# Side-chain recognition between a minibinder and a Rhodococcus DUF4873 protein

The target is a DUF4873 domain-containing protein from an unclassified Rhodococcus, possibly one domain of it: MSEPDTDHDDAAGYRGPADVVVADERATIDVQLSGRFDPLLGRHVWRGRLRRLAESLPPGTELRPGTEVTITVPGSDGPAVARITETDLWGSHMVDGISRPPYGDHPA

The starting design is a minibinder of 93 residues: SRKIEILIKALEKEFDKTMRNLEYVDNMSFEMEEILKKYGGKVLTKKQKEKLEKEMDNLEDIISAFPHMSEKEFKRLARKQFNKIIKILKEAL

Computed backbone of the complex, before any changes:
């Protein structure tokens, strides 16, 4: 790798398994996360798709828009927080990132 | 149907935009999924949606592999995969 300090500023995201926690219920599901550093905001702006989330949690778990979720990917330093926005065509839950993304280099 | 025709044209516009300027590749699949939700939800059968999901996943795999291939090879693979997606939609006309 030619630039270990900054080589991931343009990283596209993460695709693979992640632990997602909603209202103290945990599921390991496939996620697709994508984002970019936003120089006007001075932080990463990211979003994601959470596959089969409702099917992976106890029936009746509330997954309305506005619900906060915690996402942890393998090898990360810690969980990230996102908010459910809507579902896609296949019923996957879309999220907007609130914290730093759960993947890539941490700014700091 | 007319919604399917509109859907196909919108997807082609988004894909061609990305092929002309690959800086948009990071968001292309999210934009395509929004287009599919907007126009495809009531006009596609469950089986058609399942086929489409698999082919959209294949496109995502190609996008993820892009850093490891030339632009020419990426455009070739992405176009081939995009054409499979369009074929599914044309079968719904």
């Amino acid at each position: 790798m030619s630039e270990p300090d900054t080589d991931h500023d343009d990283a596209a995201g993460y695709r693979g398994p992640a632990d997602v926690v909603v209202a103290d219920e945990r599921a390991t599901i496939d996620v697709q996360l994508s984002g970019r550093f936003d120089p006007l905001l001075g932080r990463h702006v990211w979003r994601g798709r959470l596959r089969r989330l409702a099917e992976s949690l106890p029936p009746g778990t509330e997954l309305r828009p506005g619900t906060e979720v915690t996402i942890t990917v393998p090898g990360s330093d810690g969980p990230a927080v996102a908010r459910i926005t809507e579902t896609d065509l296949w019923g996957s839950h879309m999220v907007d990132g609130i914290s730093r993304p759960p993947y890539g280099d941490h700014p700091a | 149907s007319r919604k399917i025709e509109i859907l196909i044209k919108a997807l082609e516009k988004e894909f061609d935009k990305t092929m002309r300027n690959l800086e948009y590749v990071d968001n292309m699949s999210f934009e395509m999924e929004e287009i599919l939700k907007k126009y495809g939800g009531k006009v596609l059968t469950k089986k058609q949606k399942e086929k489409l999901e698999k082919e959209m996943d294949n496109l995502e795999d190609i996008i993820s592999a892009f850093p490891h291939m030339s632009e020419k090879e990426f455009k070739r693979l992405a176009r081939k995969q995009f054409n499979k997606i369009i074929k599914i939609l044309k079968e719904a006309l």

The site lies on the target's strands and adjoining loops. Its arginines R15, R36, R47, R49 and R51 make it rich in positive charge, but it also presents the acidic D88, the small S34 and G48, and the nonpolar L89, W90 and M94. The binder meets this surface mainly through helices 2 and 3.

All structures and binding outcomes here are computed predictions, not measurements. Each variant carries one binder mutation and is compared with the parent, the best design up to that point.

## 1. E60→Q

The binder's E60, on helix 3, forms salt bridges with target R15 and R49. With E60→Q, the predicted hold on the target is essentially unchanged, and the parent is kept. Glutamine gives up both bridges but rests against target R15, which suggests that the charge at position 60 brings little net benefit.

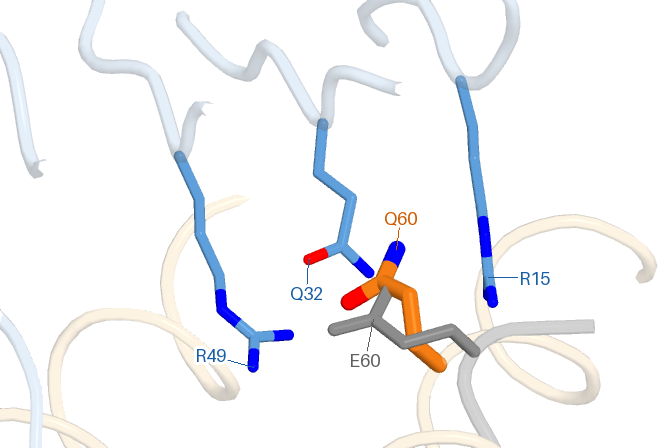
E60→Q, with the old side chain in gray, the new one in orange and target R15, Q32 and R49 in blue. In every panel, a dashed line is a polar contact in that particular model; only those that persist from model to model count as bonds in the text.

## 2. F30→V

On helix 2, the binder's F30 lies against target S34, R47, G48 and M94. When F30→V is applied, binding is expected to weaken, so the parent stands. The model cannot place the valine reliably. A short, branched side chain probably fails to cover the surface that a flat ring spans over the target's glycine.

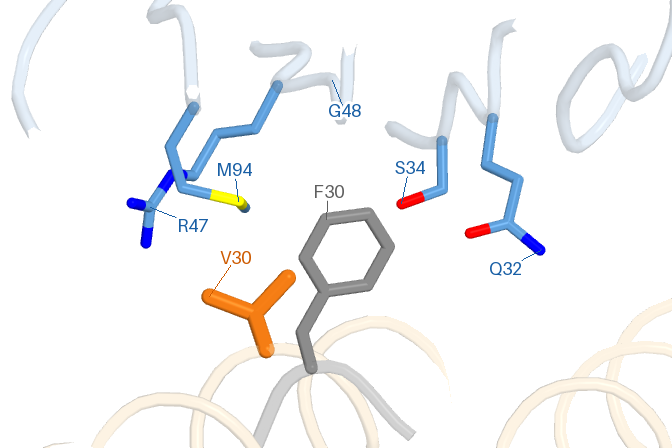
F30→V, shown with target Q32, S34, R47, G48 and M94.

## 3. F30→Y

F30→Y adds a hydroxyl to the same ring, which touches target S34, R47, G48 and M94. This variant is predicted to bind more loosely than the parent and is set aside. Again there is no dependable geometry from which to read contacts. Aromatic character alone appears insufficient, perhaps because the patch suits the particular size and nonpolar edge of phenylalanine.

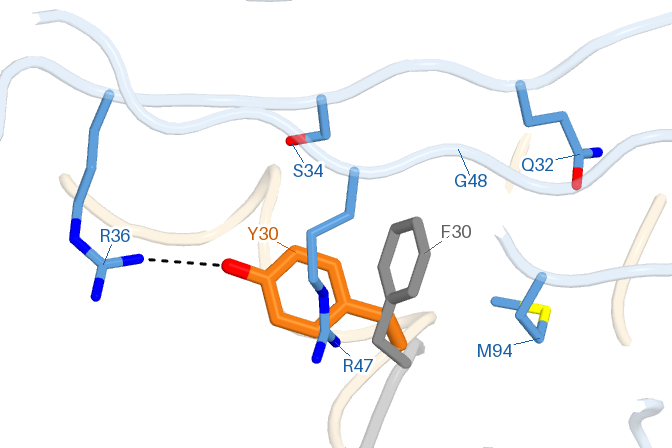
F30→Y, shown with target S34, R36, R47, G48 and M94.

## 4. E33→M

The binder's E33, on helix 2, contacts target R49 and W90, pairing with the arginine while lying near the like charge of target D88. With methionine in its place, predicted binding moves sharply upward, and E33→M becomes the parent.

Methionine keeps the packing against target R49 and W90. The salt bridge disappears, as does another between binder K37 and target E86. Relief of repulsion from D88, together with a more hydrophobic neighbor for the tryptophan, probably outweighs both losses.

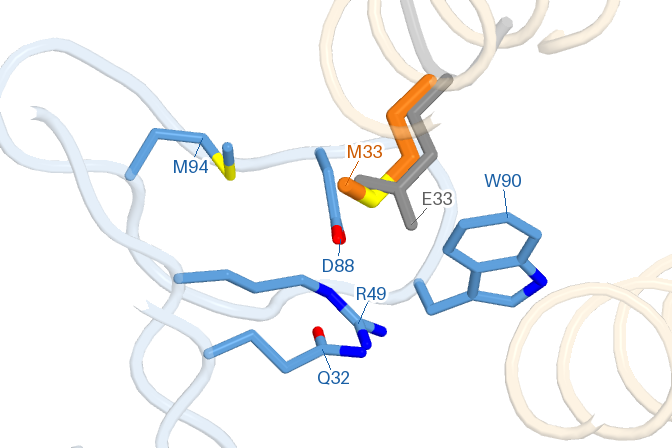
E33→M among target Q32, R49, D88, W90 and M94.

## 5. L52→I

The binder's L52, on helix 3, leans on target W90. The L52→I change seems to do little to modelled binding, and leucine stays. Isoleucine touches the same ring. Elsewhere, binder D26 gains contact with target A12 and binder K37 with target E86 and T87, while binder M56 leaves W90. Either isomer apparently serves here.

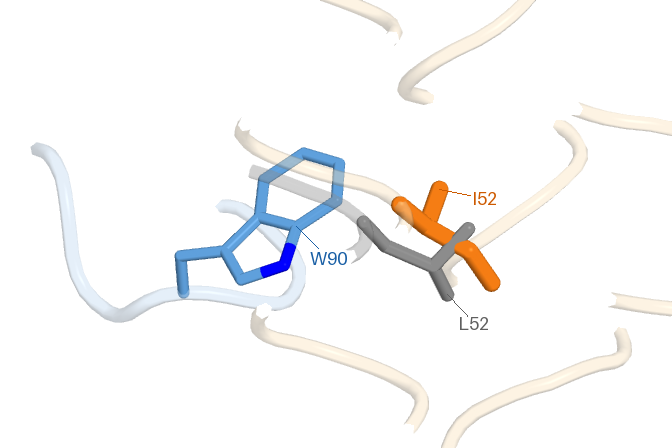
L52→I beside target W90.

## 6. S64→L

Farther along helix 3, the binder's S64 only grazes target R15. With S64→L, the predicted hold tightens, and the mutation is carried forward.

Leucine settles against target G13 and R15. Binder D57 also engages that arginine through packing, a salt bridge and a backbone hydrogen bond, although binder M56 loses touch with target W90. The larger side chain probably fills space that serine leaves open, and its preference for helices may help as well.

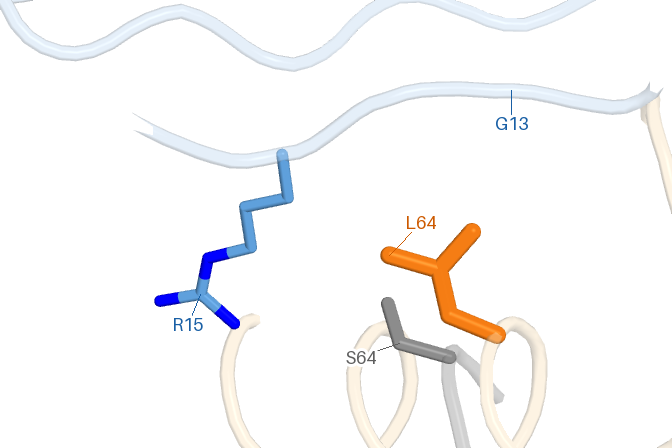
S64→L beside target G13 and R15.

## 7. E53→R

In the parent, E53 of helix 3 forms salt bridges with target R49 and R51 and rests on target W90. When E53→R is applied, binding is expected to weaken greatly, so glutamate is retained.

Arginine still reaches W90, but both bridges vanish, along with a hydrogen bond from binder K37 to target T87. The likely cause is charge reversal, which turns attraction to two neighboring arginines into repulsion.

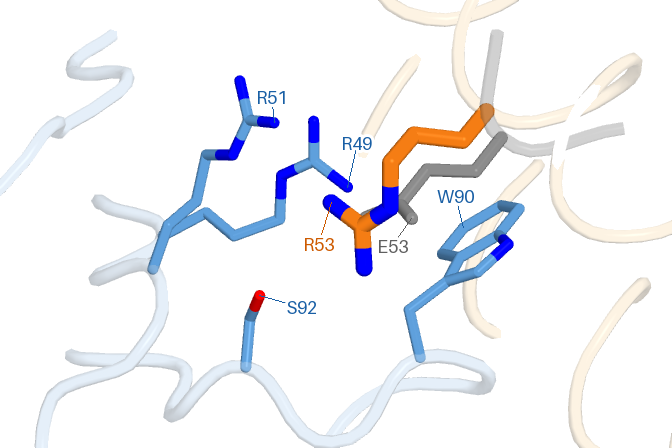
E53→R among target R49, R51, W90 and S92.

## 8. E34→Y

The binder's E34, on helix 2, pairs with target R47. In predicted binding, E34→Y is probably indistinguishable from the parent, which is kept. Tyrosine lies against target E86 and M94 instead, and this packing may roughly repay the lost salt bridge.

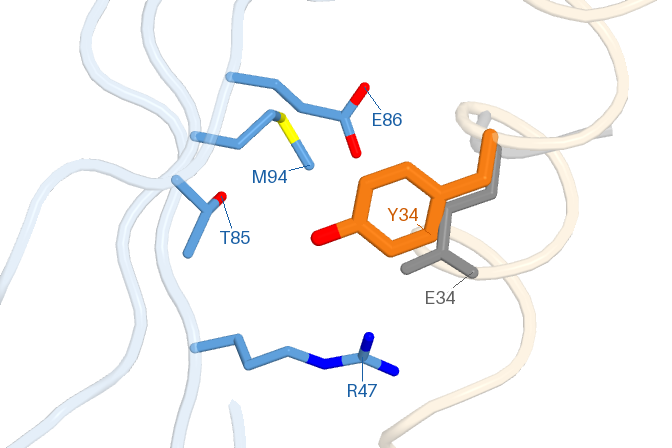
E34→Y, shown with target R47, T85, E86 and M94.

## 9. E60→F

In the current parent, E60 has lost its original salt bridges and merely brushes target Q32. Replacing it with phenylalanine raises predicted binding by a large margin, and this variant becomes the parent.

The ring spreads across target R15, Q32, L33 and S34. Binder Y24, D26 and E53 gain packing against target R36, S34 and R49 respectively, while binder D26 and D57 lose backbone hydrogen bonds. Since glutamine makes little difference here, albeit in an earlier parent, the gain probably comes from covering the strands with a broad nonpolar face more than from removing a charge.

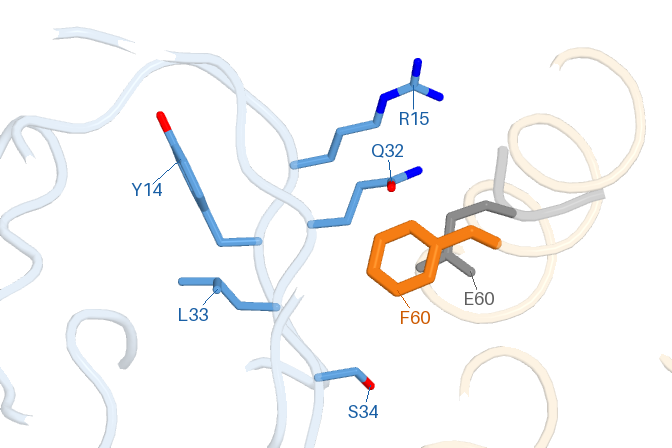
E60→F among target Y14, R15, Q32, L33 and S34.

## 10. L44→K

The binder's L44 sits in a loop, in marginal contact with target L89. The L44→K change appears neutral for predicted binding and is not adopted. Lysine finds no lasting partner, although binder M33 and K49 gain packing on target W90, and K49 hydrogen-bonds to the backbone of target L89. Position 44 seems too peripheral to matter much.

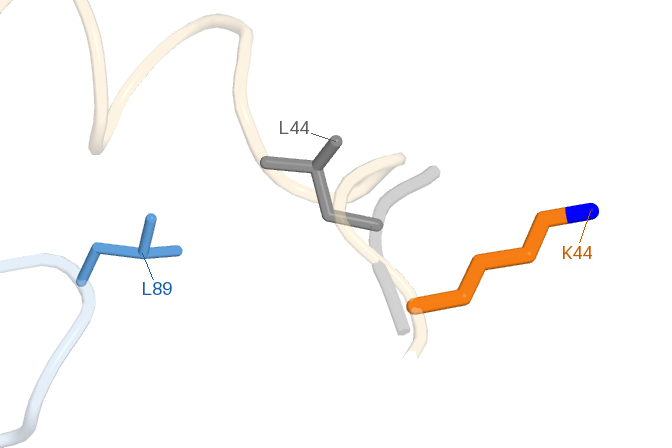
L44→K, shown with target L89.

## 11. P67→K

Another binder loop residue, P67, rests against target H8 and A12. With P67→K, the computed hold is about the same, and proline remains. Lysine only skims those two residues, so close packing at this edge of the site probably contributes little.

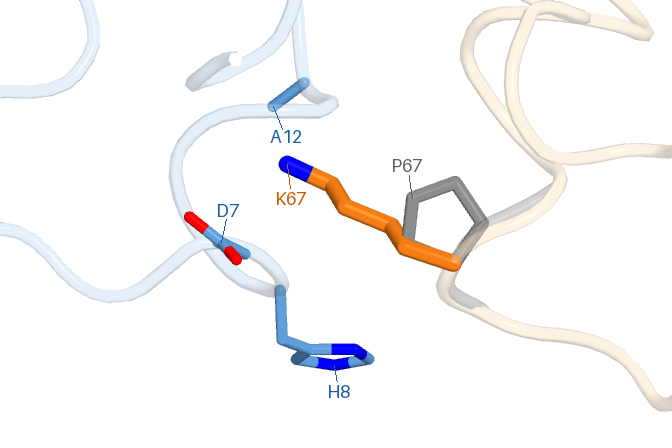
P67→K, shown with target D7, H8 and A12.

## 12. M33→F

The binder's M33 now contacts target R49 and M94. When M33→F is applied, predicted binding persists at much the same level, and methionine stays. Phenylalanine keeps both partners and adds target W90. This fits the idea that the position chiefly benefits from an uncharged, hydrophobic residue, with little reward for extra bulk.

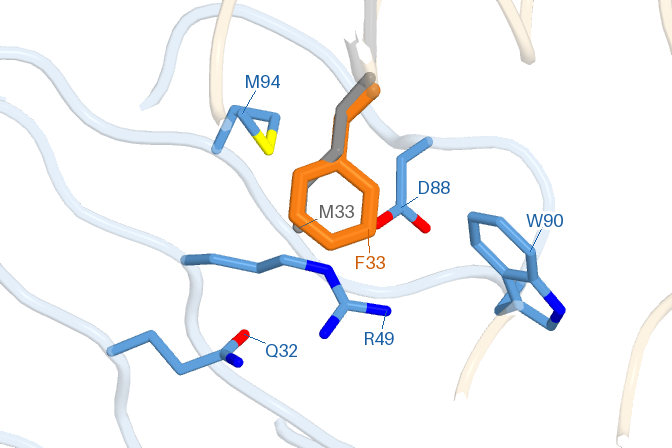
M33→F among target Q32, R49, D88, W90 and M94.

## 13. E23→D

The binder's E23, in a loop, makes glancing contact with target R36. E23→D is predicted to bind much like the parent and is not carried forward. Aspartate makes a backbone hydrogen bond to R36, while binder Y24 loses its packing there. Binder D26 regains a backbone hydrogen bond to target S34, and binder F30 reaches target L33. These small adjustments may cancel.

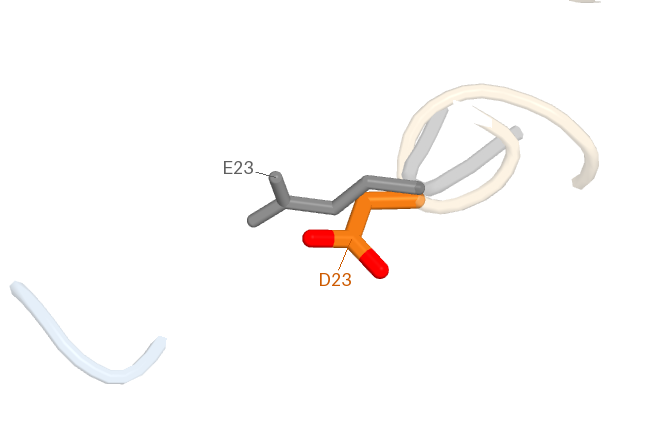
E23→D, with no target residue near enough to be drawn.

## 14. D26→T

Early in helix 2, the binder's D26 lies along target S34, G35 and R36, forming a salt bridge with the last. D26→T moves predicted binding in neither direction, leaving the parent in place.

Threonine touches target S34 and G35 and makes hydrogen bonds involving backbone with both. Binder E23 takes over the salt bridge to target R36, which may offset the charge removed.

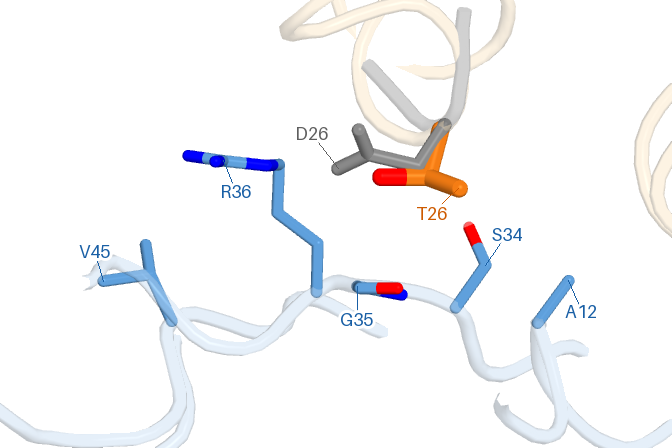
D26→T among target A12, S34, G35, R36 and V45.

## 15. N27→D

The binder's N27, on helix 2, hydrogen-bonds to target R47. The N27→D change seems to leave modelled binding where it is, and asparagine is kept. Aspartate forms salt bridges with target R36 and R47, so the contacts alone do not explain the lack of gain. The cost of stripping water from a charged group may absorb the benefit.

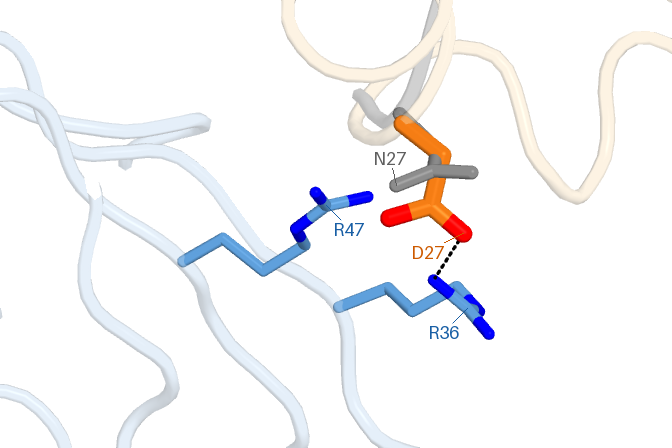
N27→D beside target R36 and R47.

## 16. D26→A

D26→A trims to a methyl group the binder side chain that touches target S34 and G35 and pairs with target R36. The predicted hold is about unchanged, and the parent stands.

Alanine still contacts target S34 and G35, with a backbone hydrogen bond to the serine. Binder F30 gains target L33, and binder Y24 loses target R36. Together with the threonine variant, this suggests that the carboxylate at position 26 is dispensable.

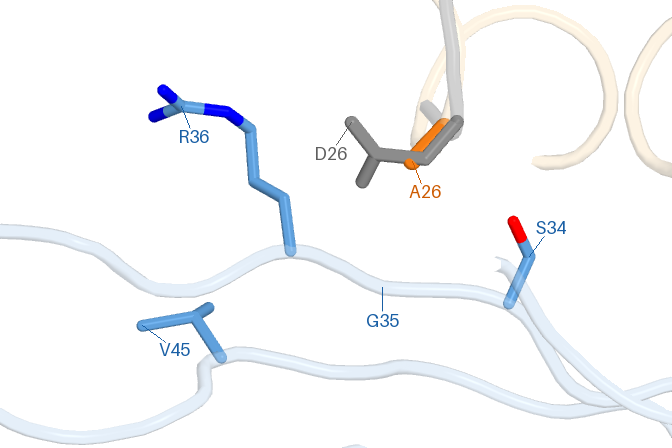
D26→A among target S34, G35, R36 and V45.

## What the target favors

The best design of the series is variant 9, E33→M/E60→F/S64→L. Its interface is modelled with confidence, and its predicted binding is far better than that of the starting design.

Its sequence is: SRKIEILIKALEKEFDKTMRNLEYVDNMSFEMMEILKKYGGKVLTKKQKEKLEKEMDNLFDIILAFPHMSEKEFKRLARKQFNKIIKILKEAL

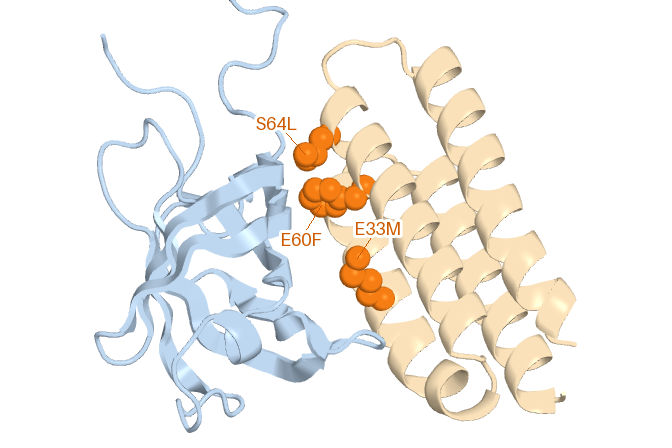
The final complex, with the target in pale blue, the binder in pale orange and the side chains of E33→M/E60→F/S64→L as orange spheres.

Although the site is rich in arginine, the predictions favor nonpolar side chains at several key binder positions. On helix 2, these are phenylalanine at 30, over target G48 and M94, and methionine or phenylalanine at 33, against target R49. On helix 3, they are phenylalanine at 60 and leucine at 64, both beside target R15, while leucine or isoleucine at 52 serves against target W90.

Charge appears to matter selectively. Glutamate is strongly favored over arginine at binder position 53, facing target R49 and R51. Binder E31, D57 and D61 also pair with target arginines, although no variant tests them. Binder positions 23, 26, 27, 34, 44 and 67 tolerate the mutations tried without a clear gain. The predictions argue against a positive charge at 53, valine or tyrosine at 30, and an acid at 33, next to the target's D88.